Editing an antibody against a PRC-barrel protein

The target was a PRC-barrel domain-containing protein from Nitrososphaerota: MDWKEISNSKKVVRASDQRLCGNVFAEYNENIIVIQGVEIKSREYMIPKSKVDHYDGKEVYLSIPYDKLSEFDF

The starting antibody Fv, with VH and VL each numbered sequentially: VH: EVQLVQSGAEVKKPGASVKVSCKASGFIFTDGYLHWVRQRPGQGLEWIGWILLRHGFIMFDPKFQGKARITVDASISTAYLELSRLRSDDTAVYYCSRRGLKYWGQGTLVTVSS VL: AVVMTQTPLSLPVTLGQPASISCKSSQSLLQSDGDNALNWFQQRPGQSPKRLIYLGSNRSSGVPDRFSGSGSGTDFTLKISRVEAEDLGVYYCWQGFNLEGTFGQGTKLEIK

The predicted pose of the binder on its target:
Amino acid sequence: MDWKEISNSKKVVRASDQRLCGNVFAEYNENIIVIQGVEIKSREYMIPKSKVDHYDGKEVYLSIPYDKLSEFDF
Amino acid sequence: EVQLVQSGAEVKKPGASVKVSCKASGFIFTDGYLHWVRQRPGQGLEWIGWILLRHGFIMFDPKFQGKARITVDASISTAYLELSRLRSDDTAVYYCSRRGLKYWGQGTLVTVSS
Amino acid sequence: AVVMTQTPLSLPVTLGQPASISCKSSQSLLQSDGDNALNWFQQRPGQSPKRLIYLGSNRSSGVPDRFSGSGSGTDFTLKISRVEAEDLGVYYCWQGFNLEGTFGQGTKLEIK
Repeated sequence: MDWKEISNSKKVVRASDQRLCGNVFAEYNENIIVIQGVEIKSREYMIPKSKVDHYDGKEVYLSIPYDKLSEFDF
Repeated sequence: EVQLVQSGAEVKKPGASVKVSCKASGFIFTDGYLHWVRQRPGQGLEWIGWILLRHGFIMFDPKFQGKARITVDASISTAYLELSRLRSDDTAVYYCSRRGLKYWGQGTLVTVSS
Repeated sequence: AVVMTQTPLSLPVTLGQPASISCKSSQSLLQSDGDNALNWFQQRPGQSPKRLIYLGSNRSSGVPDRFSGSGSGTDFTLKISRVEAEDLGVYYCWQGFNLEGTFGQGTKLEIK
């Protein structure tokens, strides 16, 4: 998994149910920081790298469903 | 009363730096984003970047990466935009904005002339 | 990077008539909660920008109901049902979908 490419290119992140989670803002230790929106309703997540299922060269896919993202709020 | 008050106009020579301030009142300062936007004479709005104040995360439009810096002093509810290596085409009004771009500062004219 | 394209760039109008401004994005602005990360702004001559519409279709407080925003995904429209003299100025769309923000080029609303 090329974490530098994913982070530097601000790749799109999707949950296991294909719902949009936002974009990778940065890599931080064993986590990625994911941000959805820069509006009034922005969301920021600290997602363990262990919860990343795969990267297809374009988008990052998590092993967790969208409904569980709130567990990674920070 | 919600308010964004910016520092006064600046005149600079090419190659210099400038630091524009934006003081926020009537906000919980660390809530949400603060954006910087510029408008060159007779032209449209250009987004420069944001800071997410709770975490200090900063993002820039690629054309400002390495040219712009955003800093804050939370003790006085103030954000700063610093531009380096100024060129004449950096002459513009610079705005700060908050709350999903709902609230805007009055703008700061930066003039860069040789 | 997201490209925002406004049409027209200049819109001559007759007072009391409707006006319509289009904004197209190079990628979808639809968020998972069904909101679109798309705002509309008005800038009167010599003033700071004023937000008219946020999240695709919501009017900001104090904005007259003759302004409405519609559309979803990549295609968005700002409508003024009856143009008044105070509406003259430049209108911008803005995307805040990804980590970056992008303004459209602007549409100048002016007397025909």

All structures and effects on binding here come from computation and have not been tested experimentally.

The first trial made VH L52->R/R54->E, and predicted affinity fell sharply. VH L52 had packed against target E44, and arginine formed a salt bridge there instead. VH R54 had hydrogen-bonded to the backbone of target F74, whereas glutamate found no lasting partner. The new charge pair did not make up for whatever the edits cost.

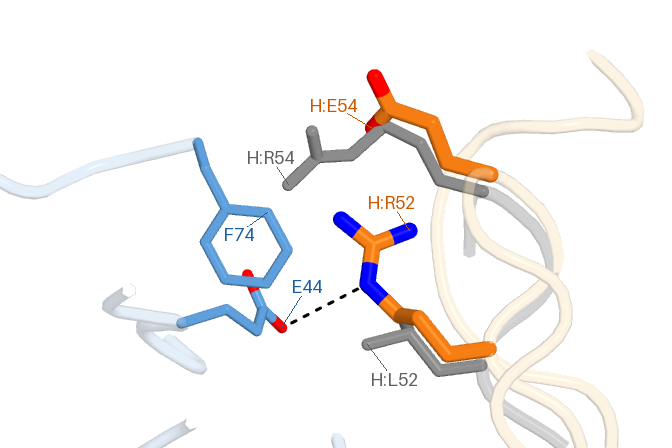
VH L52->R/R54->E near target E44 and F74, with old side chains in gray, new ones in orange and target residues in blue. The close-ups each come from a single predicted structure, whose polar contacts are dashed; the text goes by what most predictions agree on, which may be fewer bonds.

VH Y33->E/VL L99->Y was predicted to be highly damaging. VH Y33 had rested on target V38 and S42, and VL L99 on target K10, N23, F25 and I35. The variant could not be placed reliably, so its contacts are unknown. A charge beside valine, or a larger ring in the leucine's place, may have fitted poorly.

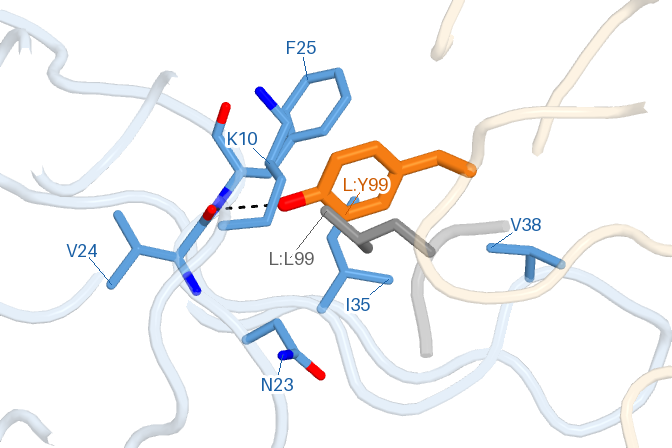
VL L99->Y with target K10, N23, V24, F25, I35 and V38.

With VH Y33->I/VL L30->V, predicted affinity rose, and this design became the current lead. Isoleucine kept the contact with target V38 but not S42, while VL position 30 only grazed target L20 before and after. Elsewhere, VL Q31 and A37 engaged target E39, VL N98 hydrogen-bonded to target N23, and VL D35 lost its salt bridge to target K41. The gain may have come from this rearrangement.

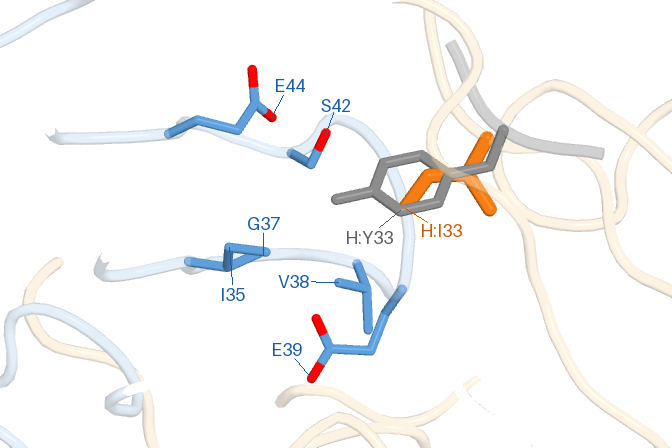
VH Y33->I with target I35, G37, V38, E39, S42 and E44.

VL G96->L/L99->S ranked far worse than the current lead. VL G96 had lain just within reach of target V38 and E39, and VL L99 had covered target N23, F25 and I35. No dependable binding mode emerged. Plausibly, leucine crowded the glycine's spot, or serine left a hydrophobic patch uncovered.

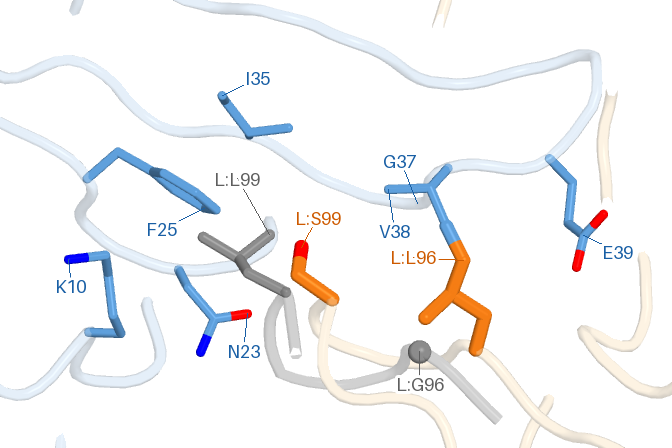
VL G96->L/L99->S with target K10, N23, F25, I35, G37, V38 and E39.

The edits VH I33->Y/F57->W were predicted to destabilize the complex greatly. Tyrosine regained target S42 and hydrogen-bonded to target E44. Tryptophan kept the phenylalanine's contacts with target F25, I33, I35 and F74, and reached E44 too. VL gained salt bridges to target K41 but lost the recent contacts of its Q31, A37 and N98. The contacts alone do not explain so large a drop.

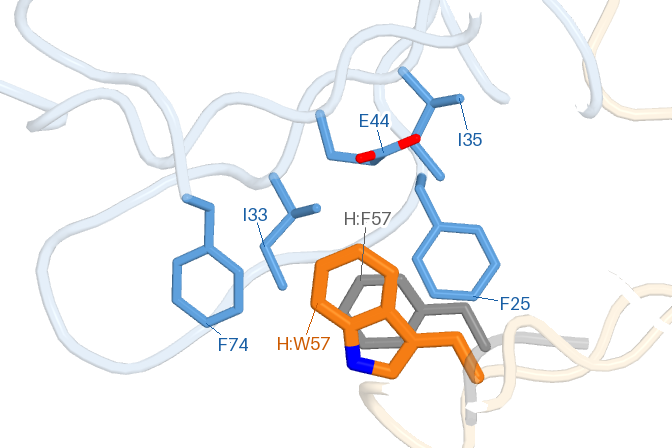
VH F57->W with target F25, I33, I35, E44 and F74.

Predicted affinity also fell steeply with VH I33->T/F57->G, and the variant's placement was uncertain. Threonine offered less nonpolar surface to target V38, and glycine removed the side chain that had covered target F25, I33, I35 and F74. Either could have weakened the hydrophobic core of the interface.

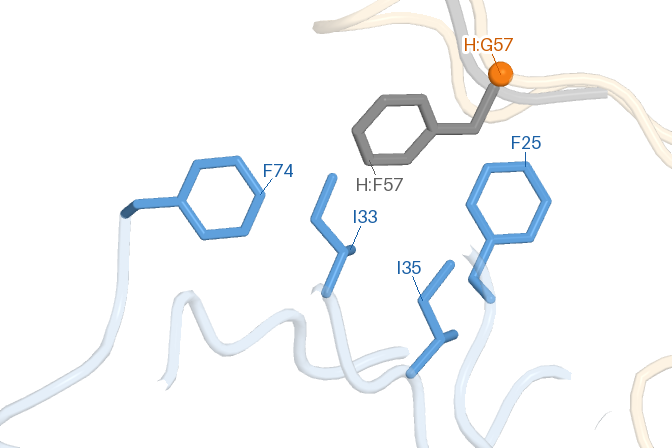
VH F57->G, overlaid on the earlier design's pose, with target F25, I33, I35 and F74.

VH H55->K/VL V30->L ranked worse. Like the histidine, lysine packed against target E44 and F74, and it added a salt bridge to E44 and a hydrogen bond to the F74 backbone. VL position 30 still only brushed target L20. However, VH R54 lost its own bond to target F74, VH M59 left target F25, and hydrogen bonds to target E39 changed partners. The lysine may have traded interactions more than added them.

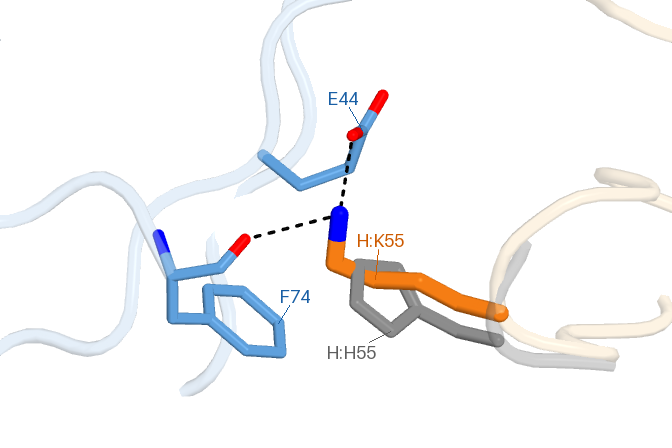
VH H55->K with target E44 and F74.

The pair VH M59->Q/VL Q31->L was predicted to be strongly deleterious. VH M59 had packed on target K10 and F25, and VL Q31 had hydrogen-bonded to target E39. With no trustworthy model of the complex, the cause is open, but the edits put a polar group by an aromatic ring and a nonpolar one by an acid.

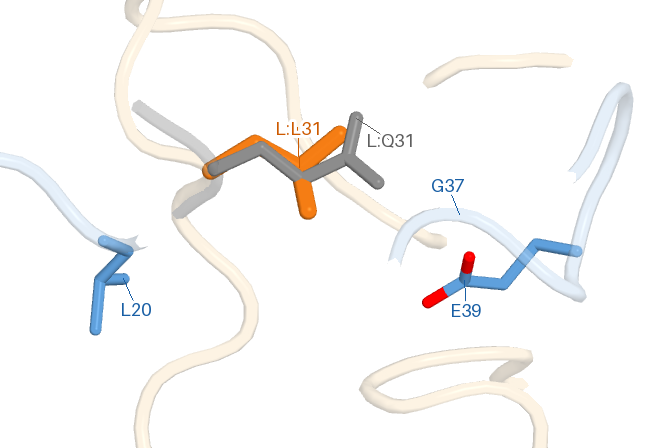
VL Q31->L, overlaid on the earlier design's pose, with target L20, G37 and E39.

VH R54->V/VL Q31->K was predicted to be neutral, and the current lead stayed. Valine gave up the hydrogen bond to target F74, lysine turned the bond with target E39 into a salt bridge, and VL N98 let go of target N23. Either the changes offset each other or these bonds mattered little.

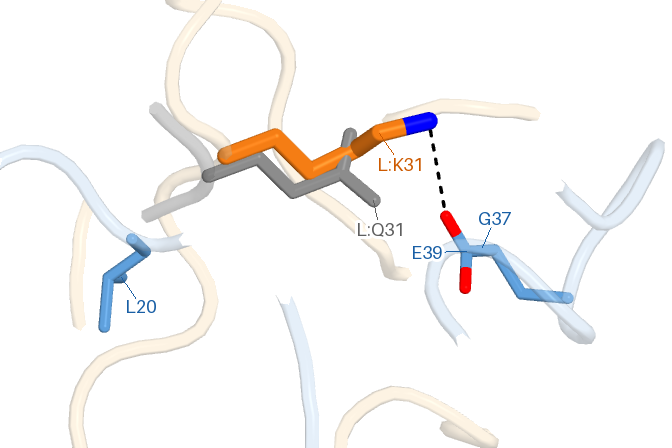
VL Q31->K with target L20, G37 and E39.

VH I33->Y/VL A37->Y was predicted to be beneficial and became the current lead. Restored VH Y33 packed on target V38 and S42 and hydrogen-bonded to target E44. Where VL A37 had touched target E39, tyrosine lay against target G37 and K41 and bonded to the K41 backbone. VL Q31 switched from target E39 to Q36, and VL D33 gained a salt bridge to target K41. Since the same VH edit had fared badly alongside VH W57, its partner edit appears to have mattered.

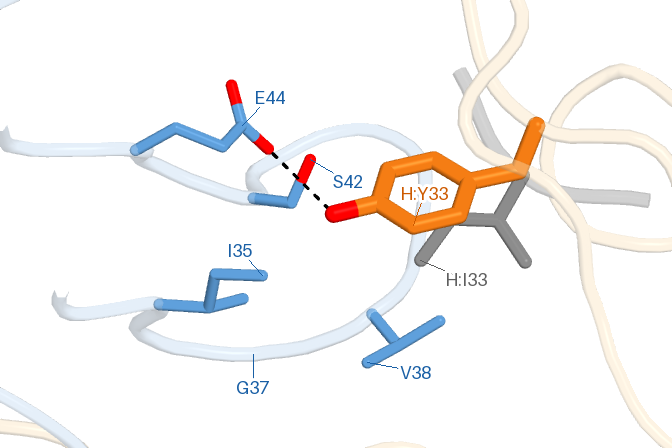
VH I33->Y with target I35, G37, V38, S42 and E44.

Predicted affinity rose with VH F57->L/VL Q31->E, and both edits were carried into the current lead. Leucine kept target F25 but gave up target I33 and F74. Glutamate still packed on target Q36, exchanging a hydrogen bond there for a salt bridge to target K41. VH H35 also gained packing and a backbone hydrogen bond at target V38. The extra acid may have suited this basic patch, or the smaller leucine may have let VH settle closer.

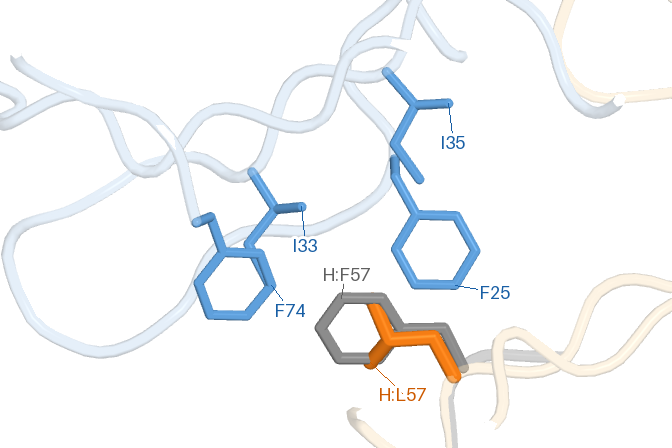
VH F57->L with target F25, I33, I35 and F74.

VL D33->S/F97->V was predicted to destabilize the complex. VL D33 had formed salt bridges with target R19, K41 and R43 and a hydrogen bond with target Y66, all beyond serine's effective reach. VL F97 had packed on target L20 and Q36 and made backbone hydrogen bonds to target Q36 and G37, whereas valine only skimmed target N23 and G37. Both losses probably contributed.

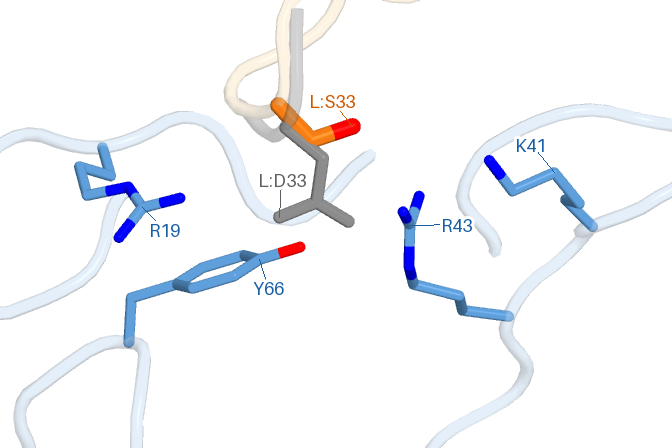
VL D33->S with target R19, K41, R43 and Y66.

With VH L57->W/VL G96->I, predicted affinity fell. Tryptophan spread from target F25 to I33, I35, E44 and F74. Isoleucine packed on target V38, but the glycine's backbone hydrogen bond to that residue disappeared. VH Y33 and H35 shifted toward target E39, losing their respective bonds to target E44 and V38. Added bulk seems to have displaced useful interactions.

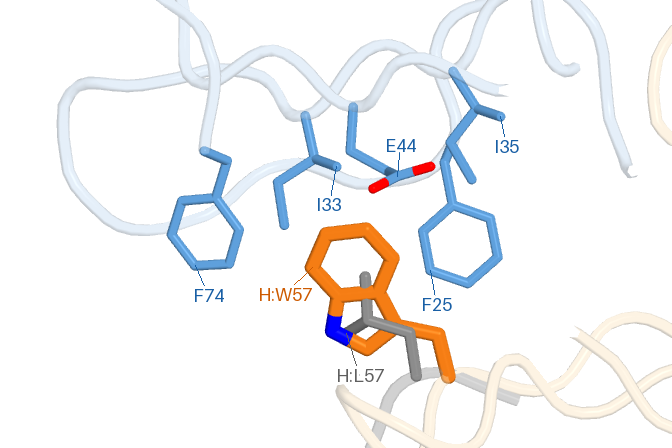
VH L57->W with target F25, I33, I35, E44 and F74.

VL W94->L/G96->H ranked much worse. Leucine lost the tryptophan's packing on target E39, and histidine replaced the backbone bond to target V38 with packing. VH Y33 and H35 shifted just as they had with VL I96, suggesting that a side chain at VL position 96 disturbs the fit around target V38.

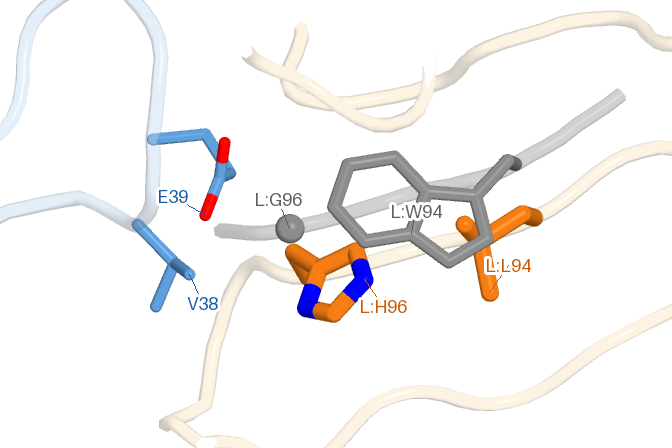
VL W94->L/G96->H with target V38 and E39.

VH L52->V/VL N98->F was predicted to be damaging. The shorter valine no longer packed on target E44. Phenylalanine, like the asparagine, hardly met target N23 and V38, and VL W94 lost contact with target E39. The edits apparently gave up packing for nothing in return.

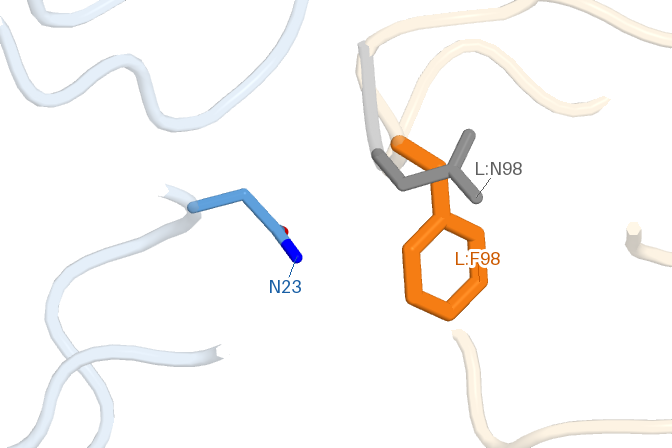
VL N98->F with target N23.

The best design overall carried VH F57->L and VL L30->V/Q31->E/A37->Y, with VH Y33 restored. It ranked far better than the start, and its interface was modeled with confidence.

Its sequence was: VH: EVQLVQSGAEVKKPGASVKVSCKASGFIFTDGYLHWVRQRPGQGLEWIGWILLRHGLIMFDPKFQGKARITVDASISTAYLELSRLRSDDTAVYYCSRRGLKYWGQGTLVTVSS VL: AVVMTQTPLSLPVTLGQPASISCKSSQSLVESDGDNYLNWFQQRPGQSPKRLIYLGSNRSSGVPDRFSGSGSGTDFTLKISRVEAEDLGVYYCWQGFNLEGTFGQGTKLEIK

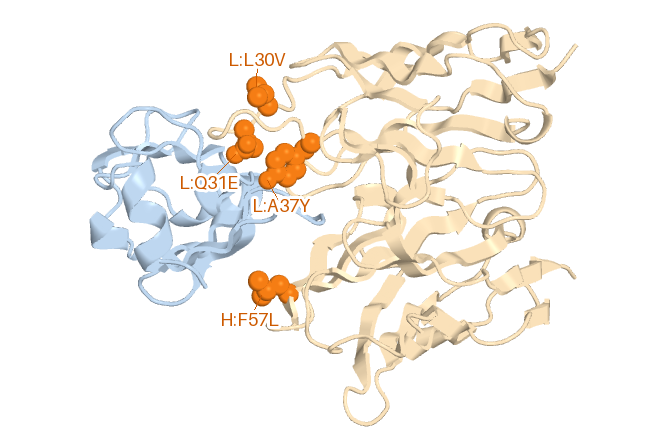
The final complex, with the target in pale blue, the binder in pale orange and side chains that differ from the start as orange spheres.

Because every trial paired its edits, the preferences at single positions are inferences. The predictions favor a binder that meets the basic patch of target R19, K41 and R43 with acids at VL positions 31, 33 and 35, with VL Y37 lying against target K41. On the hydrophobic patch around target F25 and I35, they favor VH W50, VH M59, VL L99 and a moderately sized nonpolar residue, such as leucine, at VH position 57. Along target Q36 to E39, they favor VH Y33 and H35 with VL W94, G96 and F97, combining ring packing with backbone hydrogen bonds. Isoleucine also served at VH position 33, and leucine at VH position 52 preserved packing on target E44.

The predictions argue against any side chain at VL position 96, tryptophan or glycine at VH position 57, replacing VL L99, and shrinking VL D33 and F97. Positive charges at VH positions 52 or 55 paired with target E44, yet appeared only in designs that ranked worse. This target seems to reward side chains that leave the fit around its V38 intact more than those that simply touch more of its surface.